Mutating a minibinder against dihydrofolate reductase

The target is dihydrofolate reductase from a Gammaproteobacteria bacterium: MNNLSIIVAYSKNRAIGKNNQLPWKLSEDLKNFKKITMGNSIIMGRKTFESIGFILKGRQNIVISKTSKFQGVTMSSSITDSINKAKKSKEIFFIGGQDIFEQTISLVDKIYLTRINEEIDGDRFFPEFDFNQWEVIEKKEFSKNEFNSHSFSFDVLKRLNT

The starting binder has 82 residues: MSEEEEAARKFNVEQLEKVIRNLNDEERAELQKLVEQGREEEAQALAAKFHAQQRKLPGFVAGRIKGSFDLEDIKDVFKKVQ

Folding the sequences together gives this model.
């Protein structure tokens, strides 16, 4: 069976968006989104796809929508359908938004988690979850600097079987 | 190239066209210079940055889309919008 993962960045208060936009800048090179997801399937909701605005090269872009259709991506009607359409991927990444994360947090074995060390006003949030159910298998801390508007951490969380 | 891959390229080229049509003279000159000098990584990064700025998106979006088009795509769009 394929490994299911979430990759997400959220604030101290778990904000992941406000009107599909966020007021912070972080170097994606430090989080290494491209390196982590390259060659694998990425699954996203329609609003997340429209917000990004480009099809991310080298990854199978799967967009969940019941009403919209886009050329050049794999369209899907549900979480289950999207997983079936990603079945050749070694690791399957859910990349947002809130509705996708809410439906998938109980399914995934890993979370690639960036936490911004500031409370930020938002209208979309990552669901609360119990960190005690997860093992930190990689951890990095980053300071505020010319490339990072805020300090943040990057953790790879793996679900505990017990 | 598969039909799906060609459709994906076409979609991204259309998005890149929107970015380039909305550049002011200084932004256009900056990007054209990188293209003429064959500086692909920098041209990709700058075009992605302009996209994120025009859409008022977080800077990490620029990092995610940077490799979704190449130097030839940028050149082709400049020819089309000129």
């Amino acid at each position: 069976m394929n490994n299911l993962s979430i990759i997400v960045a959220y604030s101290k208060n778990r904000a992941i968006g406000k009107n599909n936009q966020l007021p912070w800048k972080l170097s994606e090179d430090l989080k290494n989104f491209k390196k982590i997801t390259m060659g694998n399937s990425i699954i996203m909701g329609r609003k997340t796809f429209e917000s990004i605005g480009f099809i991310l090269k080298g990854r199978q872009n799967i967009v969940i929508s019941k009403t919209s259709k886009f050329q050049g991506v794999t369209m899907s009607s549900s979480i289950t359908d999207s997983i079936n359409k990603a079945k050749k991927s070694k690791e399957i990444f859910f990349i947002g938004g809130q509705d996708i994360f809410e439906q998938t947090i109980s399914l995934v074995d890993k979370i690639y988690l960036t936490r911004i060390n500031e409370e930020i006003d938002g209208d979309r949030f990552f669901p609360e979850f119990d960190f005690n159910q997860w093992e930190v298998i990689e951890k990095k801390e980053f300071s505020k600097n010319e490339f990072n508007s805020h300090s943040f951490s990057f953790d790879v969380l793996k679900r505990l079987n017990t | 190239m598969s039909e799906e891959e060609e459709a994906a390229r076409k979609f991204n080229v259309e998005q890149l066209e929107k970015v380039i049509r909305n550049l002011n003279d200084e932004e256009r000159a900056e990007l054209q210079k990188l293209v003429e000098q064959g500086r692909e990584e920098e041209a990709q990064a700058l075009a992605a940055k302009f996209h994120a700025q025009q859409r008022k998106l977080p800077g990490f979006v620029a990092g995610r889309i940077k490799g979704s088009f190449d130097l030839e795509d940028i050149k082709d769009v400049f020819k089309k919008v000129q």

All structures and effects described here come from computation, not from experiment.

Round 1. Problem: Is Phe60→Gln with Ile65→Val, in the binder's fourth helix, predicted to improve binding, or is it a liability? Solution: It's a severe liability. Phe60 originally grazes target Leu22 and Trp24, while Ile65 rests against target Phe54 and Leu56. The variant cannot be placed reliably on the target, so there are no new contacts to explain the loss. The starting design remains the reference, the design that each new variant is built from and compared with.

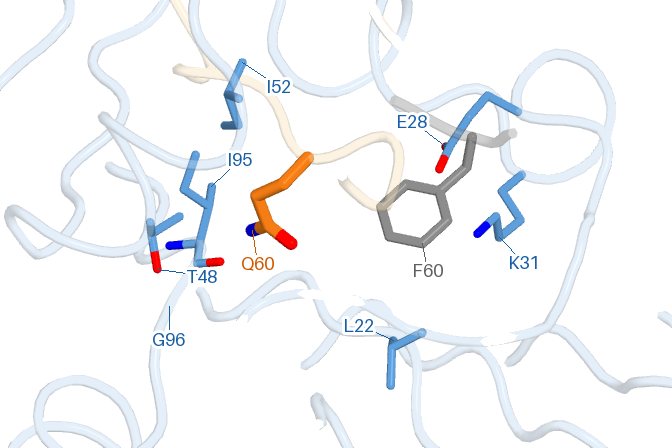
Phe60→Gln overlaid on the reference pose near target Leu22, Glu28 and Ile52, with the old side chain gray, the new one orange and target residues blue. Here and below, any dashes link polar atoms that lie close in one sampled model; some don't hold up in repeat predictions, and the text doesn't count them.

Round 2. Problem: I need a binder at least as good as the reference. Does the Arg55→Ala, Leu57→Ile variant clear that bar? Solution: No, it is predicted to fall far short. In the reference, Arg55 in helix 3 hydrogen-bonds to the backbone of target Glu50, and loop residue Leu57 brushes target Asn20 and Ser51. Alanine's side chain cannot make that bond, which may matter, but the variant has no dependable pose and neither mutation is tested alone.

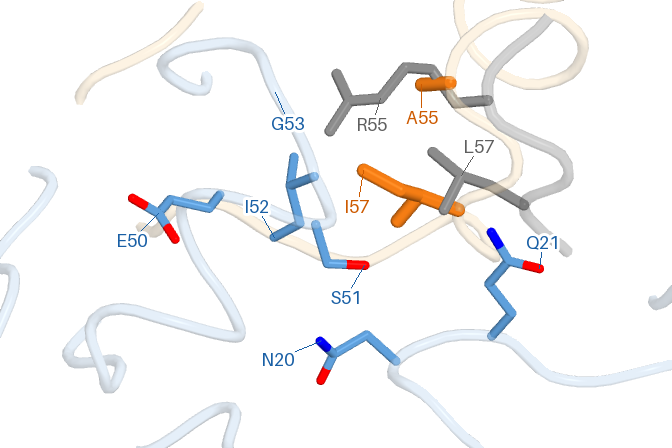
Arg55→Ala and Leu57→Ile overlaid on the reference pose, beside target Asn20, Glu50 and Ser51.

Round 3. Problem: How do Asn12→Leu, Phe60→Arg and Gly67→Tyr look for binding? Solution: Poor; predicted binding deteriorates sharply. Asn12 in helix 1 lies against target Phe54 and Ile55 and hydrogen-bonds to the latter's backbone. Phe60 makes only glancing contact, as does loop residue Gly67 with target Lys57. Losing the asparagine amide is a plausible cause, although the variant's placement is too uncertain to tell.

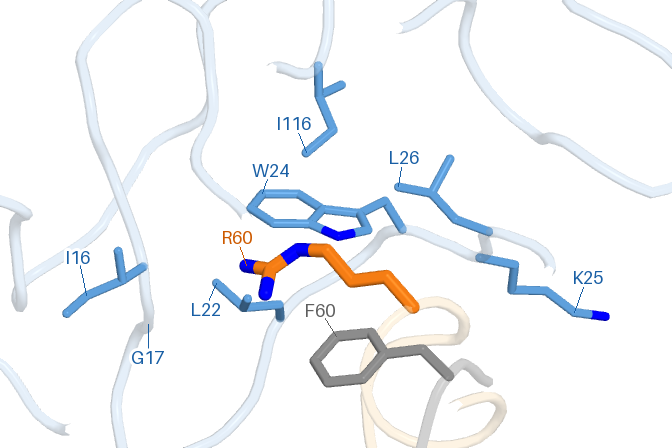
Phe60→Arg overlaid on the reference pose, near target Leu22, Trp24, Lys25 and Leu26.

Round 4. Problem: The claim is that the Arg64→Leu variant and the reference bind about equally. True or false? Solution: False; the variant is predicted to bind better. Arg64 in helix 4 leans on target Phe33, whereas leucine reaches both Phe33 and Leu30. Binder Val61 also settles against target Ile52. A compact nonpolar side chain probably suits this greasy patch of target helix better than a long charged one. This variant becomes the reference.

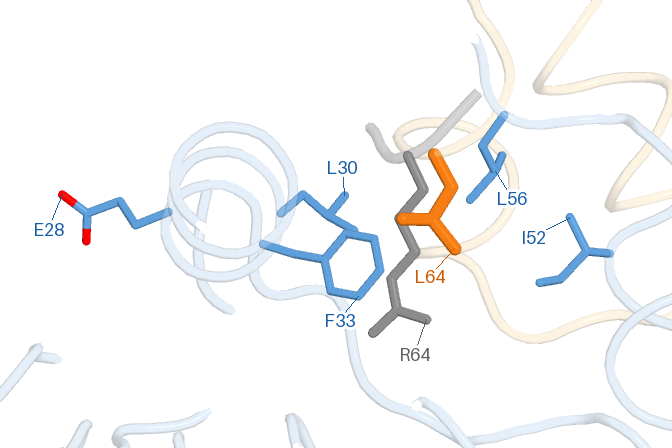
Arg64→Leu with target Leu30, Phe33, Ile52 and Leu56.

Round 5. Problem: Do Phe11→Leu, Asn12→Val and Leu57→Arg improve predicted binding, or are they a liability? Solution: They are a major liability. In the reference, Phe11 in helix 1 sits against target Phe49 and Ile55, Asn12 bonds to the target backbone, and Leu57 now rests on target Ser51. No trustworthy pose emerges for the variant. Removing an aromatic ring and the neighboring amide may undermine the hold of helix 1, though the arginine could also contribute.

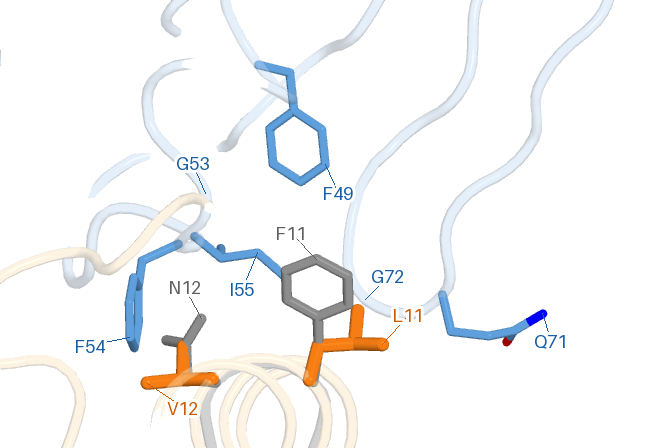
Phe11→Leu and Asn12→Val overlaid on the reference pose, with target Phe49, Phe54 and Ile55.

Round 6. Problem: I need to match the reference or beat it. Does a variant with Phe11→Gln, Arg55→Ala and Leu64→Phe manage that? Solution: No, its predicted binding is far weaker. Gln11 keeps contact with target Ile55 but loses Phe49, Ala55 gives up the bond to target Glu50, and binder Leu16 comes away from target Phe54. Phe64 meets the same target residues as leucine, so the lost contacts suggest, without proving, that the trouble lies at binder positions 11 and 55.

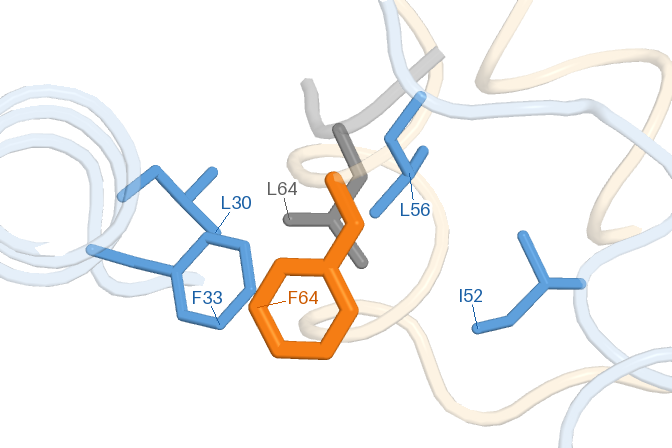
Leu64→Phe among target Leu30, Phe33, Ile52 and Leu56.

Round 7. Problem: How does Leu16→Phe with Leu64→Ile look for binding? Solution: Poor; modelled binding drops steeply. Leu16 in helix 1 nestles against target Phe54, which the bulkier phenylalanine only skims. Ile64 adds target Leu56 to Leu30 and Phe33, and binder Glu4 gains a hydrogen bond to target Thr74. However, binder Pro58 and Val61 lose target Gln21 and Ile52, respectively. Both mutations preserve hydrophobic character, so shape appears to matter too.

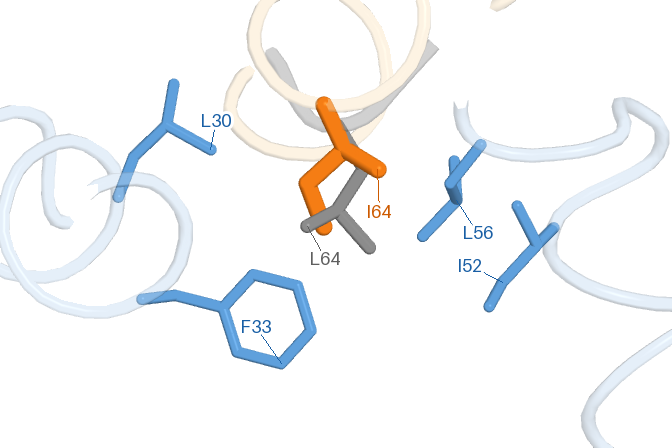
Leu64→Ile beside target Leu30, Phe33, Ile52 and Leu56.

Round 8. Problem: A variant with Ala7→Gln, His51→Phe and Pro58→Leu binds about as well as the reference. True or false? Solution: False; it is predicted to bind worse. In helix 3, Phe51 lies against target Ile52, Gly53 and Phe54 but lacks histidine's hydrogen bond to the Ile52 backbone. In helix 1, Gln7 exchanges a faint touch on target Gly72 for contact with Gln71. Loop residue Leu58 keeps target Leu22 while trading Asn20 and Gln21 for Pro23 and Trp24, and binder Leu16 loses target Phe54. The new packing may not repay these losses.

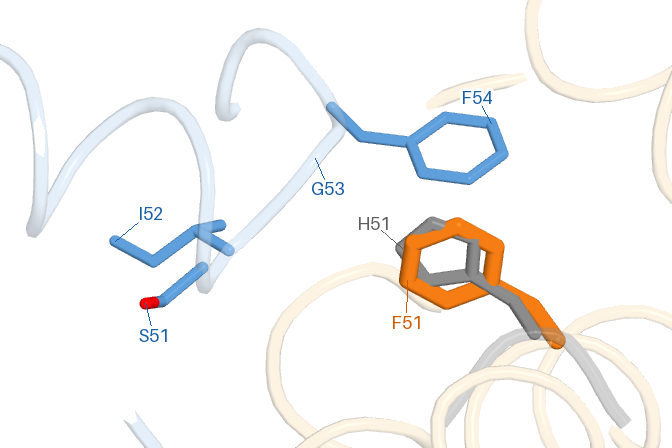
His51→Phe with target Ser51, Ile52, Gly53 and Phe54.

Round 9. Problem: Does Gln15→Leu with Phe60→Gln help predicted binding, or is it a liability? Solution: It's a large liability. Leu15 in helix 1 keeps target Phe54 and adds Gly53. Gln60 retains target Leu22 and Leu30, which Phe60 contacts in the current reference, and adds Lys25. Binder Leu16 loses target Phe54, but otherwise the contacts do little to explain so large a decline.

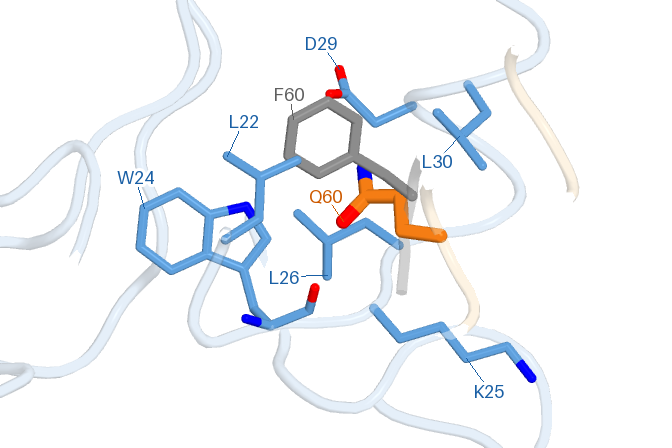
Phe60→Gln near target Leu22, Lys25, Leu26 and Leu30.

Round 10. Problem: I need a binder no weaker than the reference. Does the Glu4→Gln, Phe60→Asn, Ile65→Val variant qualify? Solution: Yes, and it is predicted to surpass it. Gln4 in helix 1 hydrogen-bonds to target Thr74, where glutamate only brushes Gly72. Asn60 gives up target Leu22, keeps Leu30 and bonds to the Leu26 backbone. Val65 holds target Phe54 and adds Ile52. Asparagine's shorter reach may position its amide better than glutamine's, though the credit cannot be divided. All three mutations enter the reference.

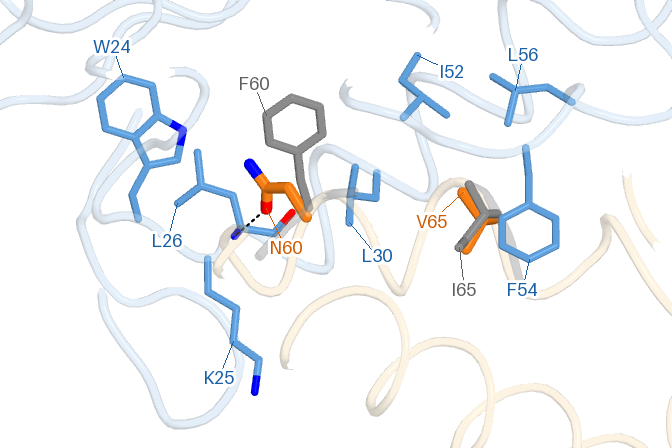
Phe60→Asn and Ile65→Val with target Leu26, Leu30, Ile52 and Phe54.

Round 11. Problem: How does Asn12→Phe look for binding? Solution: Poor; computed binding deteriorates greatly. Asparagine fits against target Phe54 and Ile55 while bonding to the Ile55 backbone, and the variant finds no convincing pose. This mutation stands alone, so the position clearly matters to the prediction. Phenylalanine, leucine and valine all lack a hydrogen-bonding side chain, a likely common thread in their variants' decline.

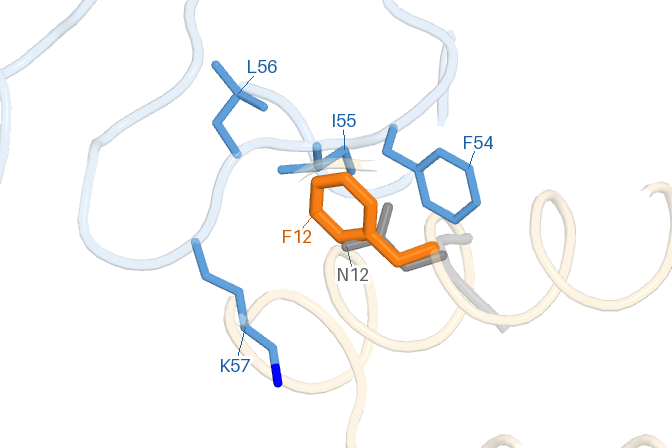
Asn12→Phe overlaid on the reference pose, beside target Phe54, Ile55, Leu56 and Lys57.

Round 12. Problem: The Gln15→Tyr, Leu16→Lys variant and the reference bind about equally. True or false? Solution: False; the variant is expected to bind far worse. Both original helix 1 residues press against target Phe54. A bulky tyrosine could crowd that ring, and lysine would bring charge to a nonpolar contact, but without a reliable pose these remain guesses.

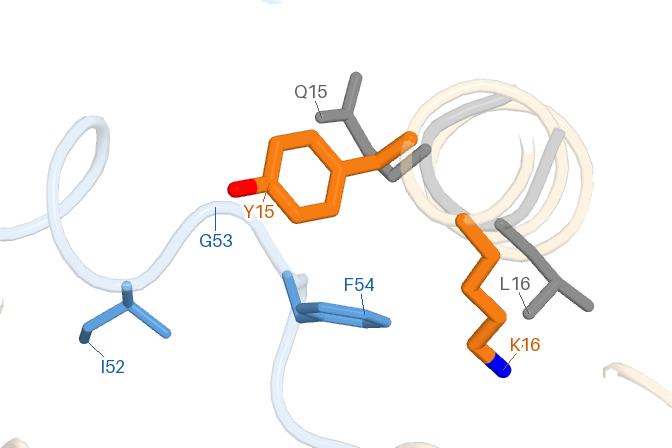
Gln15→Tyr and Leu16→Lys with target Ile52, Gly53 and Phe54.

Round 13. Problem: Does Lys56→Gly improve binding, or is it a liability? Solution: Neither; it's about neutral in the prediction. Loop residue Lys56 uses its backbone to hydrogen-bond to target Gln21, which glycine hardly touches. Neither that bond nor the lysine side chain seems to contribute much. The reference keeps Lys56.

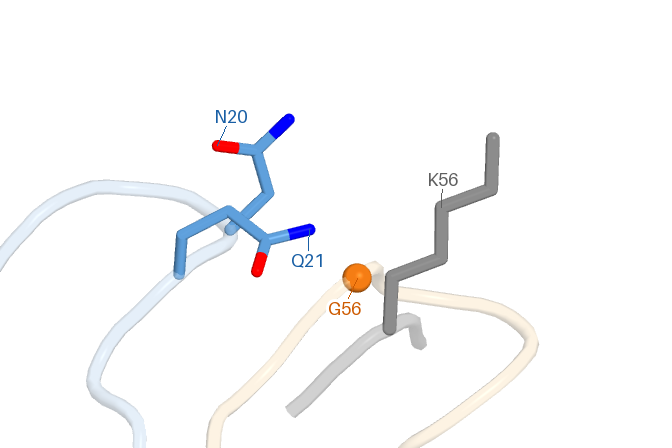
Lys56→Gly next to target Asn20 and Gln21.

Round 14. Problem: I need binding at least equal to the reference's. Do Pro58→Leu, Val61→Ile and Asp73→Asn deliver it? Solution: No, predicted binding falls far short. Leu58 adds target Pro23 to Gln21 and Leu22, and Ile61 in helix 4 firms up a light contact with target Ile52. Meanwhile, Asn73 in helix 5 loses aspartate's slight contact with target Lys57, and binder Leu16 leaves target Phe54. The larger side chains may shift the binder's seating, but the cause is unresolved.

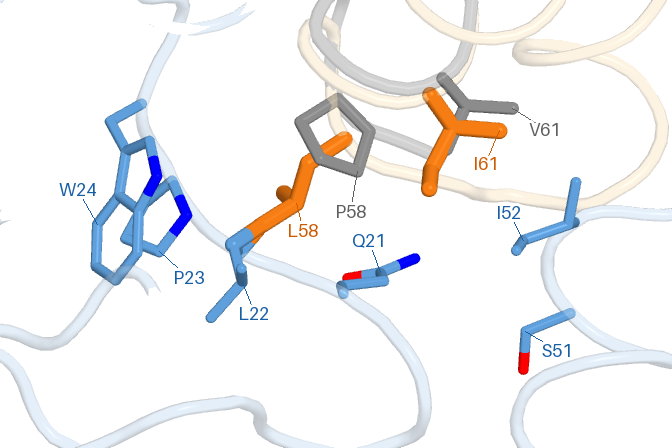
Pro58→Leu and Val61→Ile with target Gln21, Leu22, Pro23 and Ile52.

Round 15. Problem: How does Lys56→Arg with Leu64→Glu look for binding? Solution: Poor; predicted binding weakens. Arg56 lies against target Asn20 and Gln21 without the earlier backbone bond. Glu64 loses target Leu30, keeps Phe33, adds Lys34 and Leu56, bonds to the Lys34 backbone and forms a salt bridge with target Arg59. Binder Gln4 and Gln15 also gain target Gly72 and Gly53, respectively. The cost of stripping water from a carboxylate beside a hydrophobic patch may outweigh these additions.

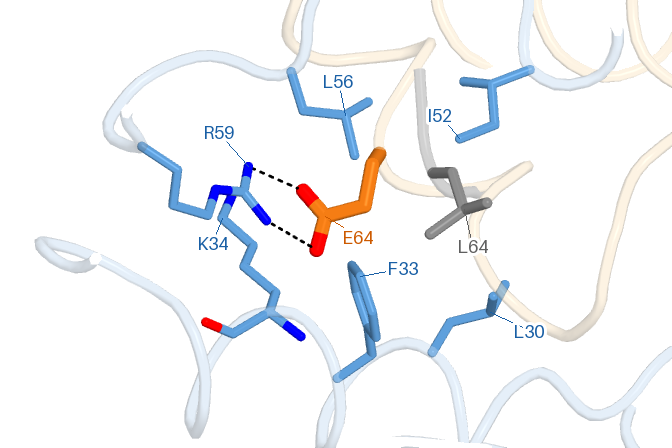
Leu64→Glu with target Leu30, Phe33, Lys34, Leu56 and Arg59.

Round 16. Problem: The Pro58→Ala variant and the reference bind about equally. True or false? Solution: True, as modelled. Alanine keeps proline's contact with target Leu22 and lets go of Gln21, which suggests that the proline ring is dispensable in this loop. With no clear gain, the reference retains Pro58.

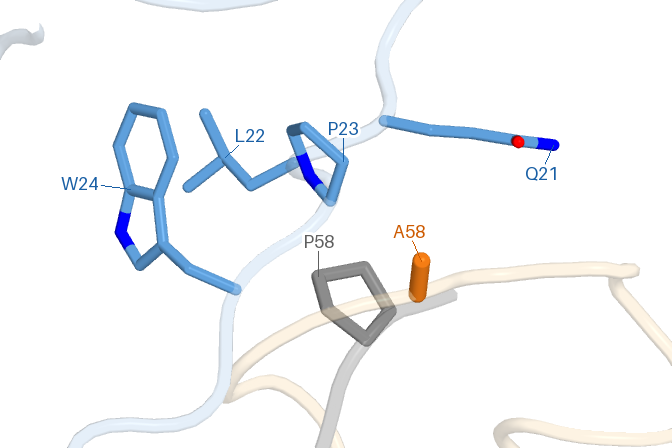
Pro58→Ala near target Gln21, Leu22, Pro23 and Trp24.

Round 17. Problem: Does Leu57→Glu with Gly67→Asp improve binding, or is it a liability? Solution: It improves predicted binding. In the reference, both loop positions make only marginal contact. Glu57 now hydrogen-bonds to target Ser51, and Asp67 forms a salt bridge with target Lys34. Carboxylates suit a hydroxyl donor and a positive amine, so either mutation or both may account for the gain. Both are carried forward.

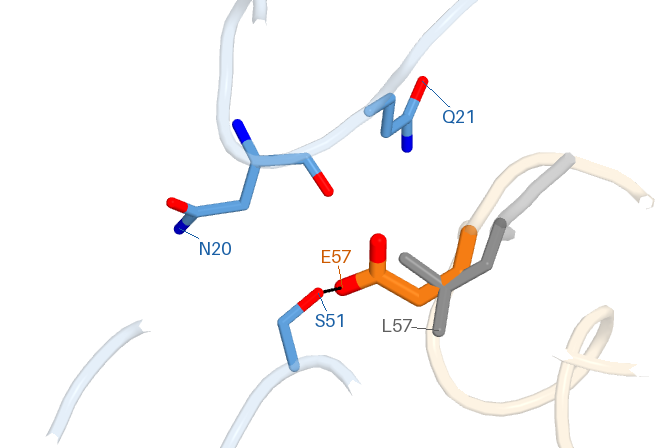
Leu57→Glu with target Asn20, Gln21 and Ser51.

The best design overall comes from round 17. It carries Glu4→Gln, Leu57→Glu, Phe60→Asn, Arg64→Leu, Ile65→Val and Gly67→Asp, has a confidently modelled interface, and is predicted to bind far better than the starting binder.

Its sequence is: MSEQEEAARKFNVEQLEKVIRNLNDEERAELQKLVEQGREEEAQALAAKFHAQQRKEPGNVAGLVKDSFDLEDIKDVFKKVQ

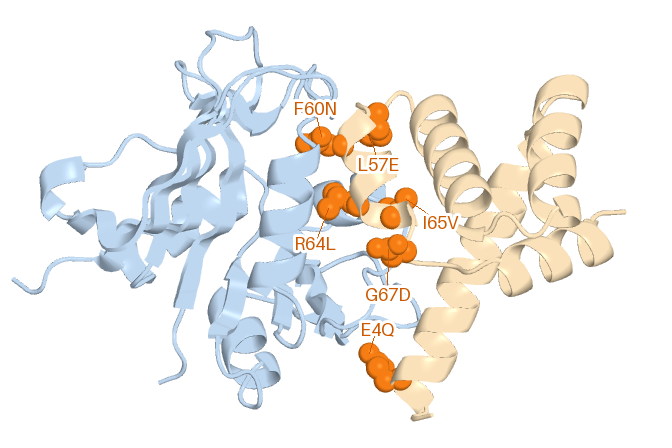
The whole final complex, with the target pale blue, the binder pale orange and side chains that differ from the start as orange spheres.

The predictions favor a binder that wraps the target loop around Phe54 and Ile55. Binder Phe11, Asn12, Gln15, Leu16, His51, Val65, Ser68 and Phe69 surround target Phe54, while Ala8 meets target Ile55 and Val61 meets target Ile52. An aromatic ring at binder position 11 and leucine at 16 appear worth keeping. Single mutations give the clearest support to asparagine at 12 and to leucine at 64, facing target Leu30 and Phe33.

They also favor polar side chains that reach exposed target backbone: binder Asn12 and Ser68 to target Ile55, His51 to target Ile52, Arg55 to target Glu50, Asn60 to target Leu26 and, in the final model, Gln4 to target Val73. Acidic residues at binder positions 57 and 67 are favored as a pair, while 56 tolerates glycine and 58 tolerates alanine.

The predictions argue against nonpolar replacements for binder Asn12 and against charge at position 64. Less certainly, because the mutations come in combinations, they disfavor alanine at 55, leucine at 58 and changes that pull binder Leu16 off target Phe54. Added contacts do not guarantee better predicted binding, especially when existing packing is lost along the way.